Side-chain replacements in a minibinder against a mycobacterial ESAT-6-like protein

The surface covered by this binder runs along the helices of an ESAT-6-like protein from Mycobacterium. It is a long strip of leucine, isoleucine and aromatic side chains, interspersed with small residues and charged groups. A 94-residue minibinder lay against it through its third and fourth helices.

Target sequence: MSYELTMKLEAMASAAHVLANQADELQEELDSITCDWRELSSTWTGVAASAFEPPWEEWHAGAVKSAEILSEHSQLLMQSLDLMLDHESTAVKAFEALYRKGPAV

Starting binder sequence: MLERKIKELRKLLEKEKNPEVKKRGIELADLAEKNKNNPLVKIVGTIFLSIAVKVVEIAQGATGDPEDQRELNEVLVMMVTSATRLIKAIVAAS

Co-folded model of the target and the binder:
Amino acid sequence: MSYELTMKLEAMASAAHVLANQADELQEELDSITCDWRELSSTWTGVAASAFEPPWEEWHAGAVKSAEILSEHSQLLMQSLDLMLDHESTAVKAFEALYRKGPAV
Amino acid sequence: MLERKIKELRKLLEKEKNPEVKKRGIELADLAEKNKNNPLVKIVGTIFLSIAVKVVEIAQGATGDPEDQRELNEVLVMMVTSATRLIKAIVAAS
């Protein structure tokens, strides 16, 4: 397997892990913020509740979608890696064993 | 906290290439700054801007896939617009 192909596969695996980590971090922060919002909003009634909840729900949906876009892109990169590795030599399979164990820090 | 997030957002928007994200983002930053002393705006604004700043930064760093960039920018416009609507509602109720 060529040095150039190895470098490209490493870049794809690294990008996939970065995207997955960003999606996880967004979702973790979003979960915390959602708890804060529900606690804050639980004291609202009437006109305030009616006015504040719809824009919160739209914003929250956008934040969730952002995490989904990142996660989906990560999954597509990993699927592309799997396809390329299925057609390569023993050296490529060693790459898979090293880089598919989990995110690099 | 809110003032730091506004400053972070403005800095990212200076280099923003998507004109709708930039326009809507500046409108949000201006609105939040105008109302930064309102106690509820401080709490809610910090919440909304914390995620918006992260998504803007991620979208600016997104690589390789123009479709992901386009989708993130569309979501950003929705999120920033929704944050603007919420802050306006809080100010009107104050």

Nothing was measured in a laboratory; all structures and effects on binding were computed. Each trial made one or two replacements in the template, meaning the best binder so far, and was compared with it. Replaced residues always belong to the binder, and target residues are identified as such.

1. The sequence containing Ile51 to Tyr was predicted to bind the target much more tightly. In helix 3, isoleucine had touched target Leu26, Glu29, Ile33 and Trp59. Tyrosine kept these partners, reached target Ala63 and hydrogen-bonded to its backbone, while binder Ser82 gained a bond to the backbone of target Trp59. The longer ring probably filled the site better while anchoring its hydroxyl. This variant became the template.

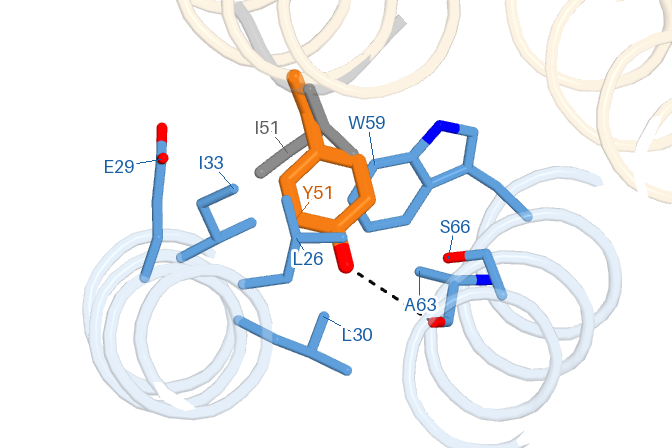
Ile51 to Tyr, with the old side chain in gray, the new one in orange, and target residues including Leu26, Ile33, Trp59 and Ala63 in blue. In every panel, a dashed line is a polar contact in that particular model; the description keeps to bonds found in a majority of the models.

2. With Phe48 to Tyr, predicted affinity fell far below that of the template. This helix 3 phenylalanine had rested against target Trp37, Trp56 and Trp59, and tyrosine kept only Trp56 and Trp59. Binder Ser82 also traded its backbone bond for one to target Glu58. Burying a hydroxyl without a partner is costly, which may have been the problem among these rings.

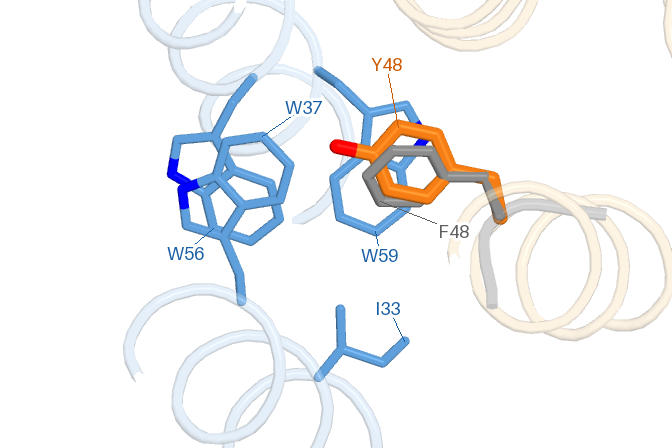
Phe48 to Tyr, with target Ile33, Trp37, Trp56 and Trp59.

3. There was reason to expect that Ala89 to Trp made binding much weaker. Near the end of helix 4, tryptophan met only the residues that alanine already touched, target Ala51 and Phe52. Despite some gains along helix 3, binder Ser82, Arg85 and Ala93 all lost contacts, suggesting that the bulky ring disturbed the seating of helix 4.

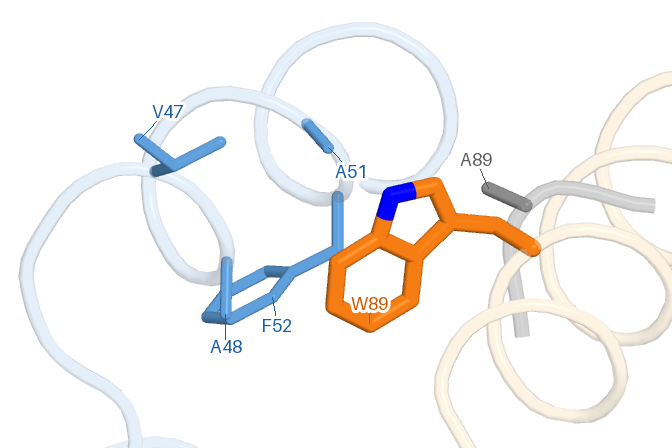
Ala89 to Trp, with target Val47, Ala48, Ala51 and Phe52.

4. The Ser82 to Pro variant was built from the template and was modelled as a far weaker binder. Proline stayed against target Glu58 and Trp59 and added target Pro55, but had no hydroxyl for the bond to the Trp59 backbone. Proline also lacks the amide hydrogen that helices rely on, so it may have strained helix 4.

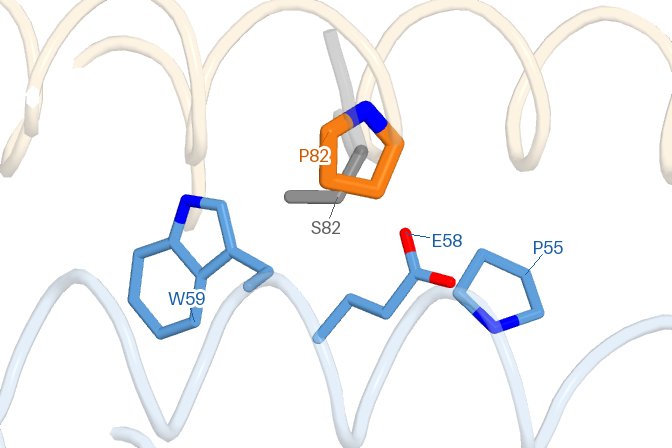
Ser82 to Pro, with target Pro55, Glu58 and Trp59.

5. The sequence containing Ile47 to Met bound more tightly in the prediction. From helix 3, isoleucine had reached only target Ile33, whereas methionine extended to target Asp36 as well. New hydrogen bonds joined binder Ser50 to target Glu29 and binder Tyr51 to target Ser66. The flexible, unbranched chain perhaps let the helix settle more closely. Met47 joined Tyr51 in the template.

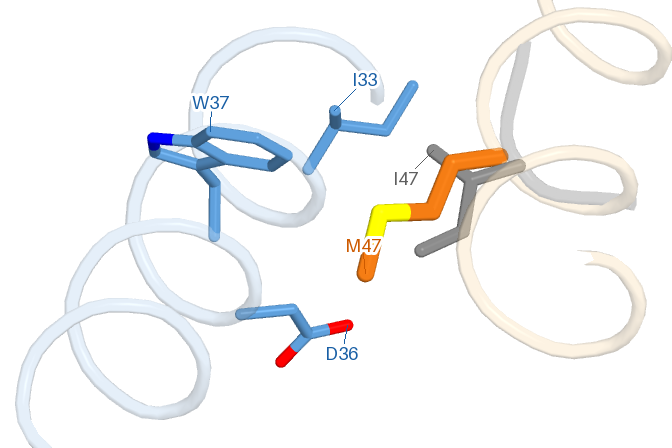
Ile47 to Met, with target Ile33, Asp36 and Trp37.

6. Combining Ile58 to Gln with Met79 to Ile brought a large decline in computed affinity. In helix 3, glutamine retained target Gln22 but gave up the nonpolar contacts with target Leu26 and Leu70. In helix 4, isoleucine still covered target Gly62 and Ala63 but fell short of target Trp59. Either loss of hydrophobic packing could have mattered, and the paired trial could not separate them.

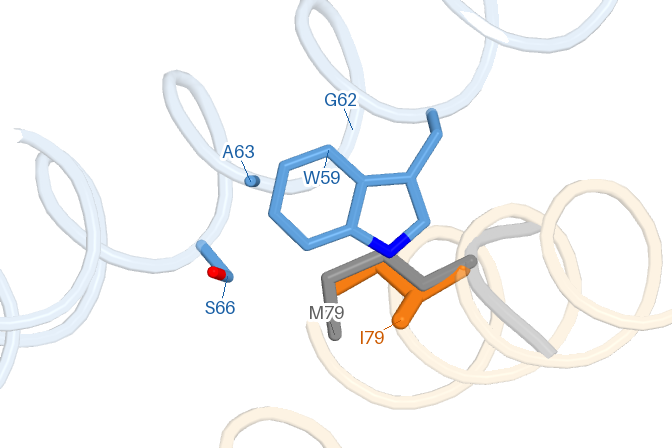
Met79 to Ile, with target Trp59, Gly62, Ala63 and Ser66.

7. Lys54 to Gln together with Met79 to Val was expected to make binding much weaker. Glutamine remained beside target Leu26 and Glu29 in its helix 3 position but, being neutral, lost the salt bridge to Glu29. Valine touched only target Gly62, where methionine had also reached Trp59 and Ala63. A charge pair and a packing patch were lost together, so neither could be blamed alone.

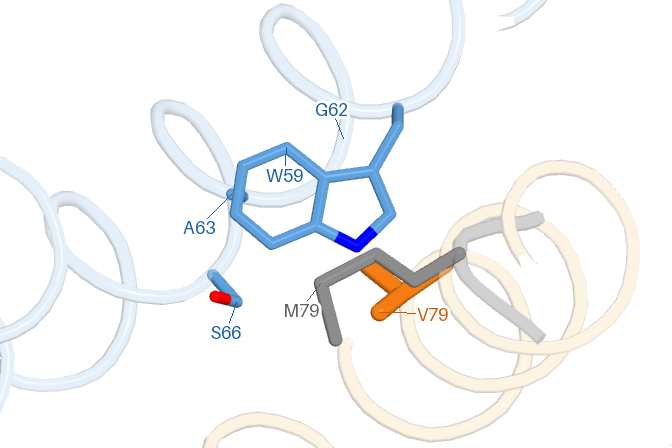
Met79 to Val, with target Trp59, Gly62, Ala63 and Ser66.

8. A variant carrying Leu40 to Arg and Lys54 to Glu, both in helix 3, was predicted to be far weaker than the template. It could not be placed reliably on the target, leaving its contacts unknown. Binder Leu40 had rested on target Leu40 and Trp44, a nonpolar patch likely to disfavor a charge, and glutamate at position 54 might have repelled target Glu29. Their separate effects remained untested.

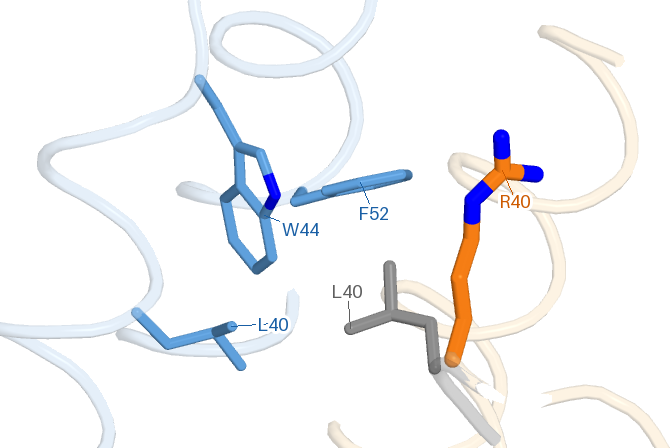
Leu40 to Arg, overlaid on the template's pose, with target Leu40, Trp44 and Phe52.

9. The sequence containing Tyr51 to Ile was computed to bind more loosely. Restoring the starting residue removed the packing against target Leu30 and Ala63, along with the hydrogen bonds to target Ser66 and the Ala63 backbone. Binder Ser50 also lost its bond to target Glu29. The reach and polar tip of tyrosine apparently still mattered with Met47 present, and Tyr51 stayed.

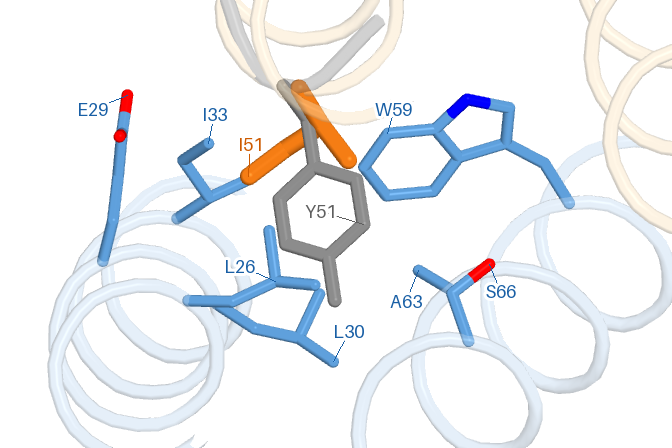
Tyr51 to Ile, with target residues including Leu30, Trp59, Ala63 and Ser66.

10. For Phe48 to Leu, predicted affinity showed no real departure from the template. Leucine kept the contact with target Trp59 and let go of target Trp56. Set beside trial 2, this suggested that the site tolerated a smaller nonpolar side chain more readily than an added hydroxyl. The template retained phenylalanine.

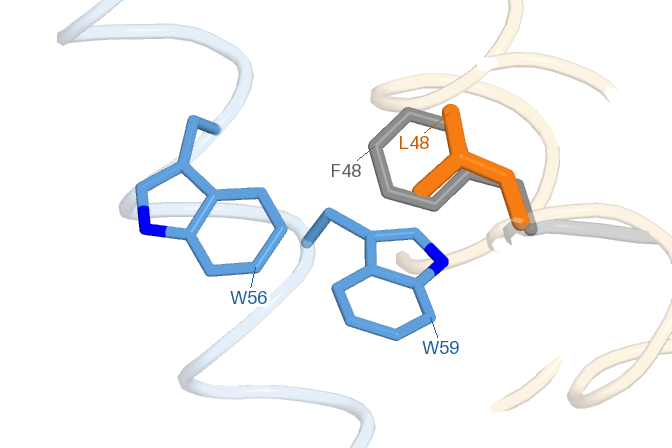
Phe48 to Leu, with target Trp56 and Trp59.

11. There was reason to expect that Glu71 to Val weakened binding greatly. This helix 4 glutamate had formed a salt bridge with target Lys65 and leaned on target Ile69. The modelled complex was too uncertain to show what valine touched. Loss of the negative charge was a plausible cause, perhaps compounded by valine's modest tendency to form helices.

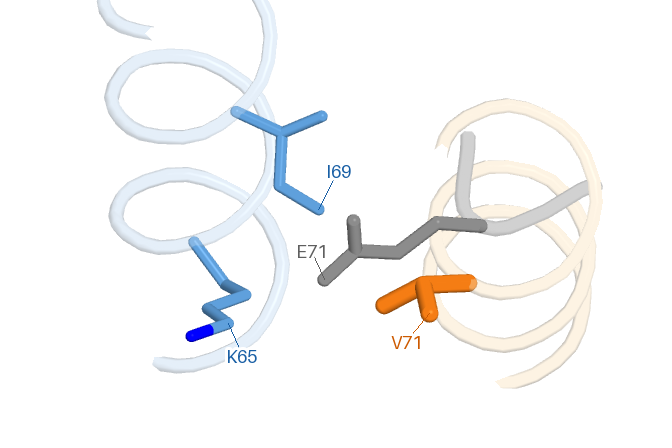
Glu71 to Val, with target Lys65 and Ile69.

12. The Ser82 to Met variant, built from the template, was a much weaker binder in the model. Methionine lay against target Glu58 and Trp59 as serine had, but could not supply the hydrogen bond to the Trp59 backbone. Since methionine suits helices and fared poorly just as proline did, the position seemed to need serine's small size, its hydroxyl, or both.

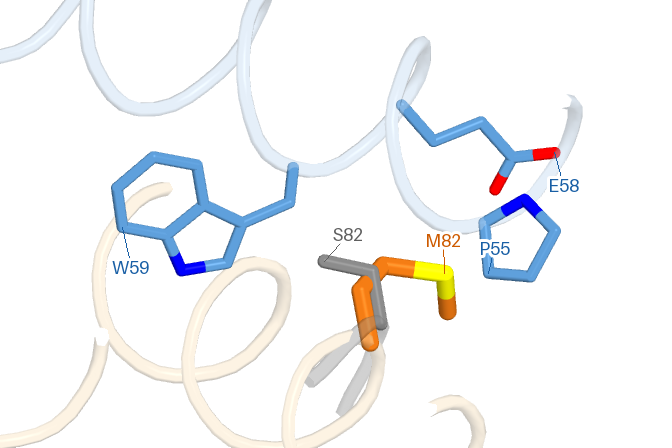
Ser82 to Met, with target Pro55, Glu58 and Trp59.

13. The sequence containing Glu71 to Lys was predicted to bind far more loosely. Contact with target Ile69 survived, but the salt bridge to target Lys65 did not. Farther away, the links from binder Lys54 to target Glu29 and from binder Ser82 to the target backbone also broke. Like charges may have repelled each other, although the valine result suggested that removing the acid was already costly.

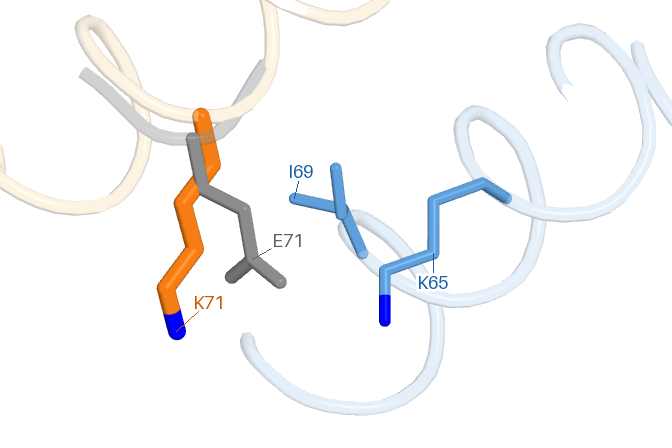
Glu71 to Lys, with target Lys65 and Ile69.

14. With Met79 to Leu, computed affinity declined from that of the template. Both side chains touched target Trp59, Gly62 and Ala63, so their own contacts did not explain the difference. One helical turn away, however, binder Ser82 lost its backbone hydrogen bond. A branched side chain may have fitted less well over the target's small glycine and alanine.

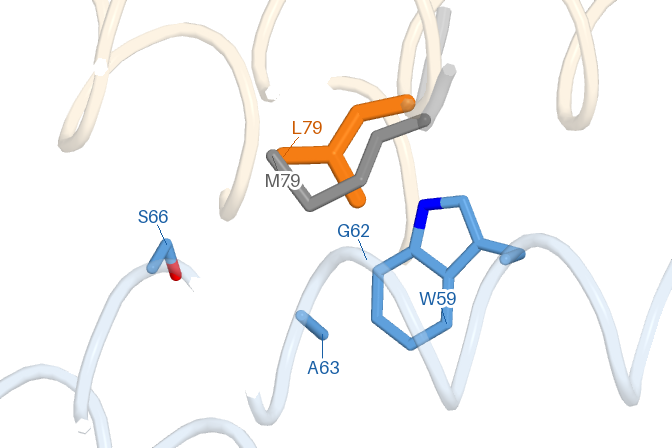
Met79 to Leu, with target Trp59, Gly62, Ala63 and Ser66.

15. Ser50 to Tyr was expected to make binding weaker. The helix 3 serine had hydrogen-bonded to target Glu29, whereas tyrosine merely lay against it, and the salt bridge from binder Lys54 to the same glutamate disappeared. The ring probably carried its hydroxyl too far out and crowded this small polar network.

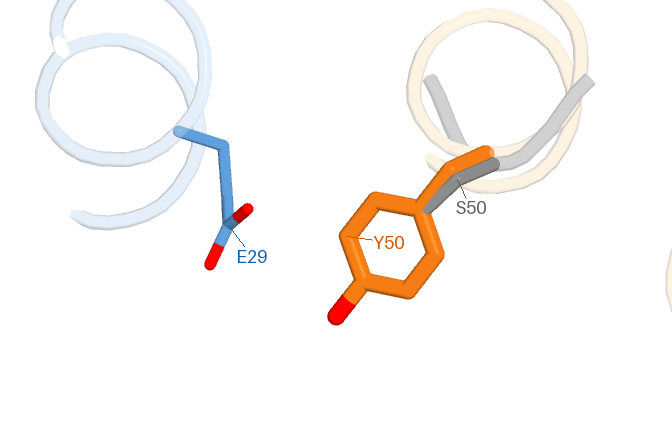
Ser50 to Tyr, with target Glu29.

16. The Val55 to Tyr variant was made from the template and was predicted to be much the weaker binder. Valine had sat in helix 3 against target Leu26 and Ser66. No dependable arrangement of the new complex emerged, so a lack of room for the ring could only be inferred.

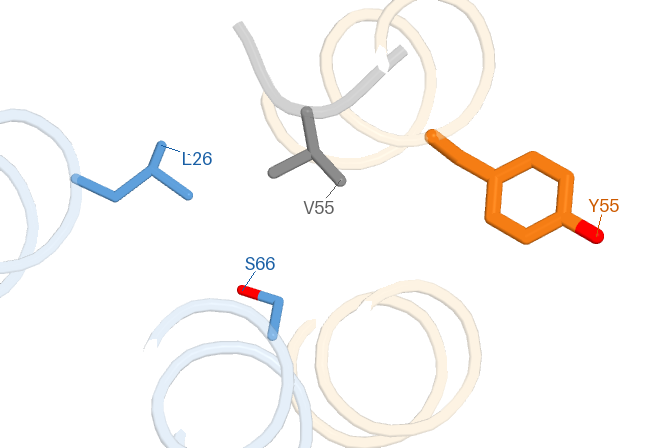
Val55 to Tyr, overlaid on the template's pose, with target Leu26 and Ser66.

17. The sequence containing Asp68 to Leu and Met78 to Val, both in helix 4, was predicted to bind more tightly. Aspartate had only grazed target His73, while leucine nestled against target Leu19, Leu70 and His73. Binder Asp65, in the preceding loop, gained a hydrogen bond to that histidine. Position 78 made little contact before or after. The new hydrophobic packing offered a plausible explanation, but neither replacement was tested alone, and both entered the template.

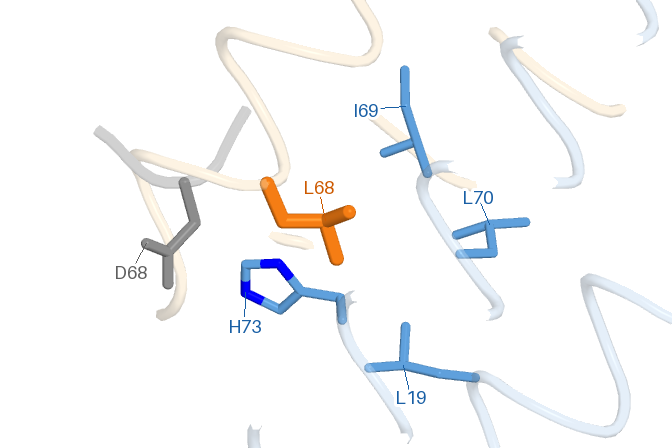
Asp68 to Leu, with target Leu19, Ile69, Leu70 and His73.

18. Val55 to Leu left predicted affinity about level with the template. The side chain exchanged contact with target Leu26 for contact with target Ser66. Binder Lys54 lost its salt bridge and binder Asp65 parted from target His73, which suggested that neither interaction was indispensable. The site apparently accepted modest growth more easily than a tyrosine ring, and Val55 was kept.

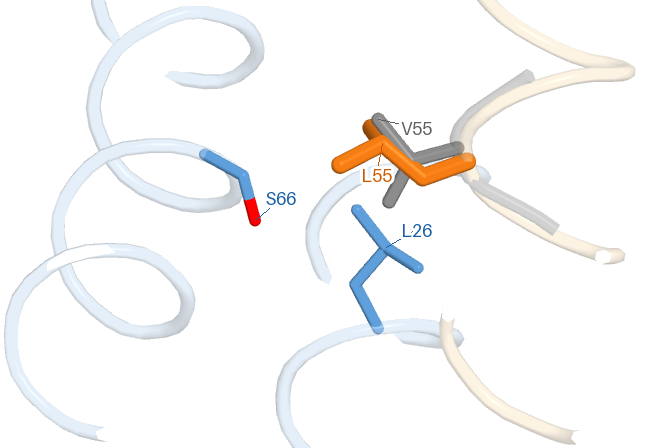
Val55 to Leu, with target Leu26 and Ser66.

The best design overall came from trial 17 and carried Ile47 to Met, Ile51 to Tyr, Asp68 to Leu and Met78 to Val. It was predicted to bind far better than the starting design, and its interface was modelled with confidence.

Final binder sequence: MLERKIKELRKLLEKEKNPEVKKRGIELADLAEKNKNNPLVKIVGTMFLSYAVKVVEIAQGATGDPELQRELNEVLVVMVTSATRLIKAIVAAS

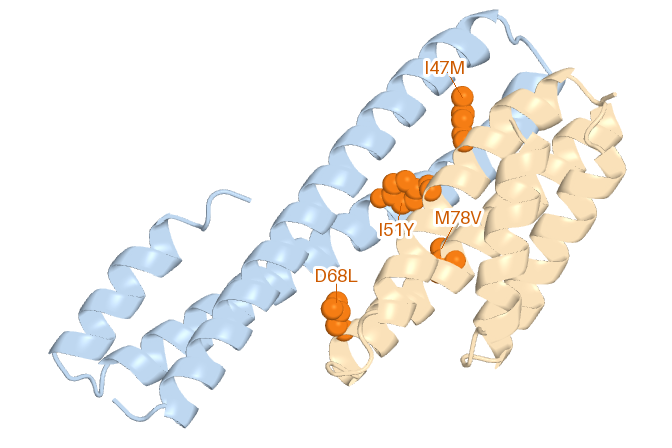
The whole final complex, with the target in pale blue, the binder in pale orange and the side chains that differ from the start as orange spheres.

Against this target, the predictions favored an extended hydrophobic face with well-placed hydroxyl groups. On binder helix 3, the clearest preference was for tyrosine at 51, which packed among target Leu26, Leu30, Ile33 and Trp59 while bonding to target Ala63 and Ser66. Around it they favored methionine at 47, phenylalanine or leucine at 48, serine at 50, and valine or leucine at 55. Binder Leu40, Lys54 and Ile58 completed that face, although they were only ever replaced in pairs of changes.

On helix 4, the predictions favored methionine at 79 over the target's small residues, serine at 82 beside target Trp59, and alanine at 89 against target Phe52. Glutamate was preferred at 71, even though its salt bridge was absent from the final model. Leucine at 68, introduced together with valine at 78, extended the nonpolar face to target Leu19. Binder Leu72, Val75, Arg85, Leu86 and Ile90 also lined the interface but were never varied.

The predictions disfavored large rings at 50, 55 and 89, an added hydroxyl at 48, valine or lysine at 71, proline or methionine at 82, and probably branched side chains in general at 79. Extra size tended to help where it reached new target surface and left the neighboring hydrogen bonds intact.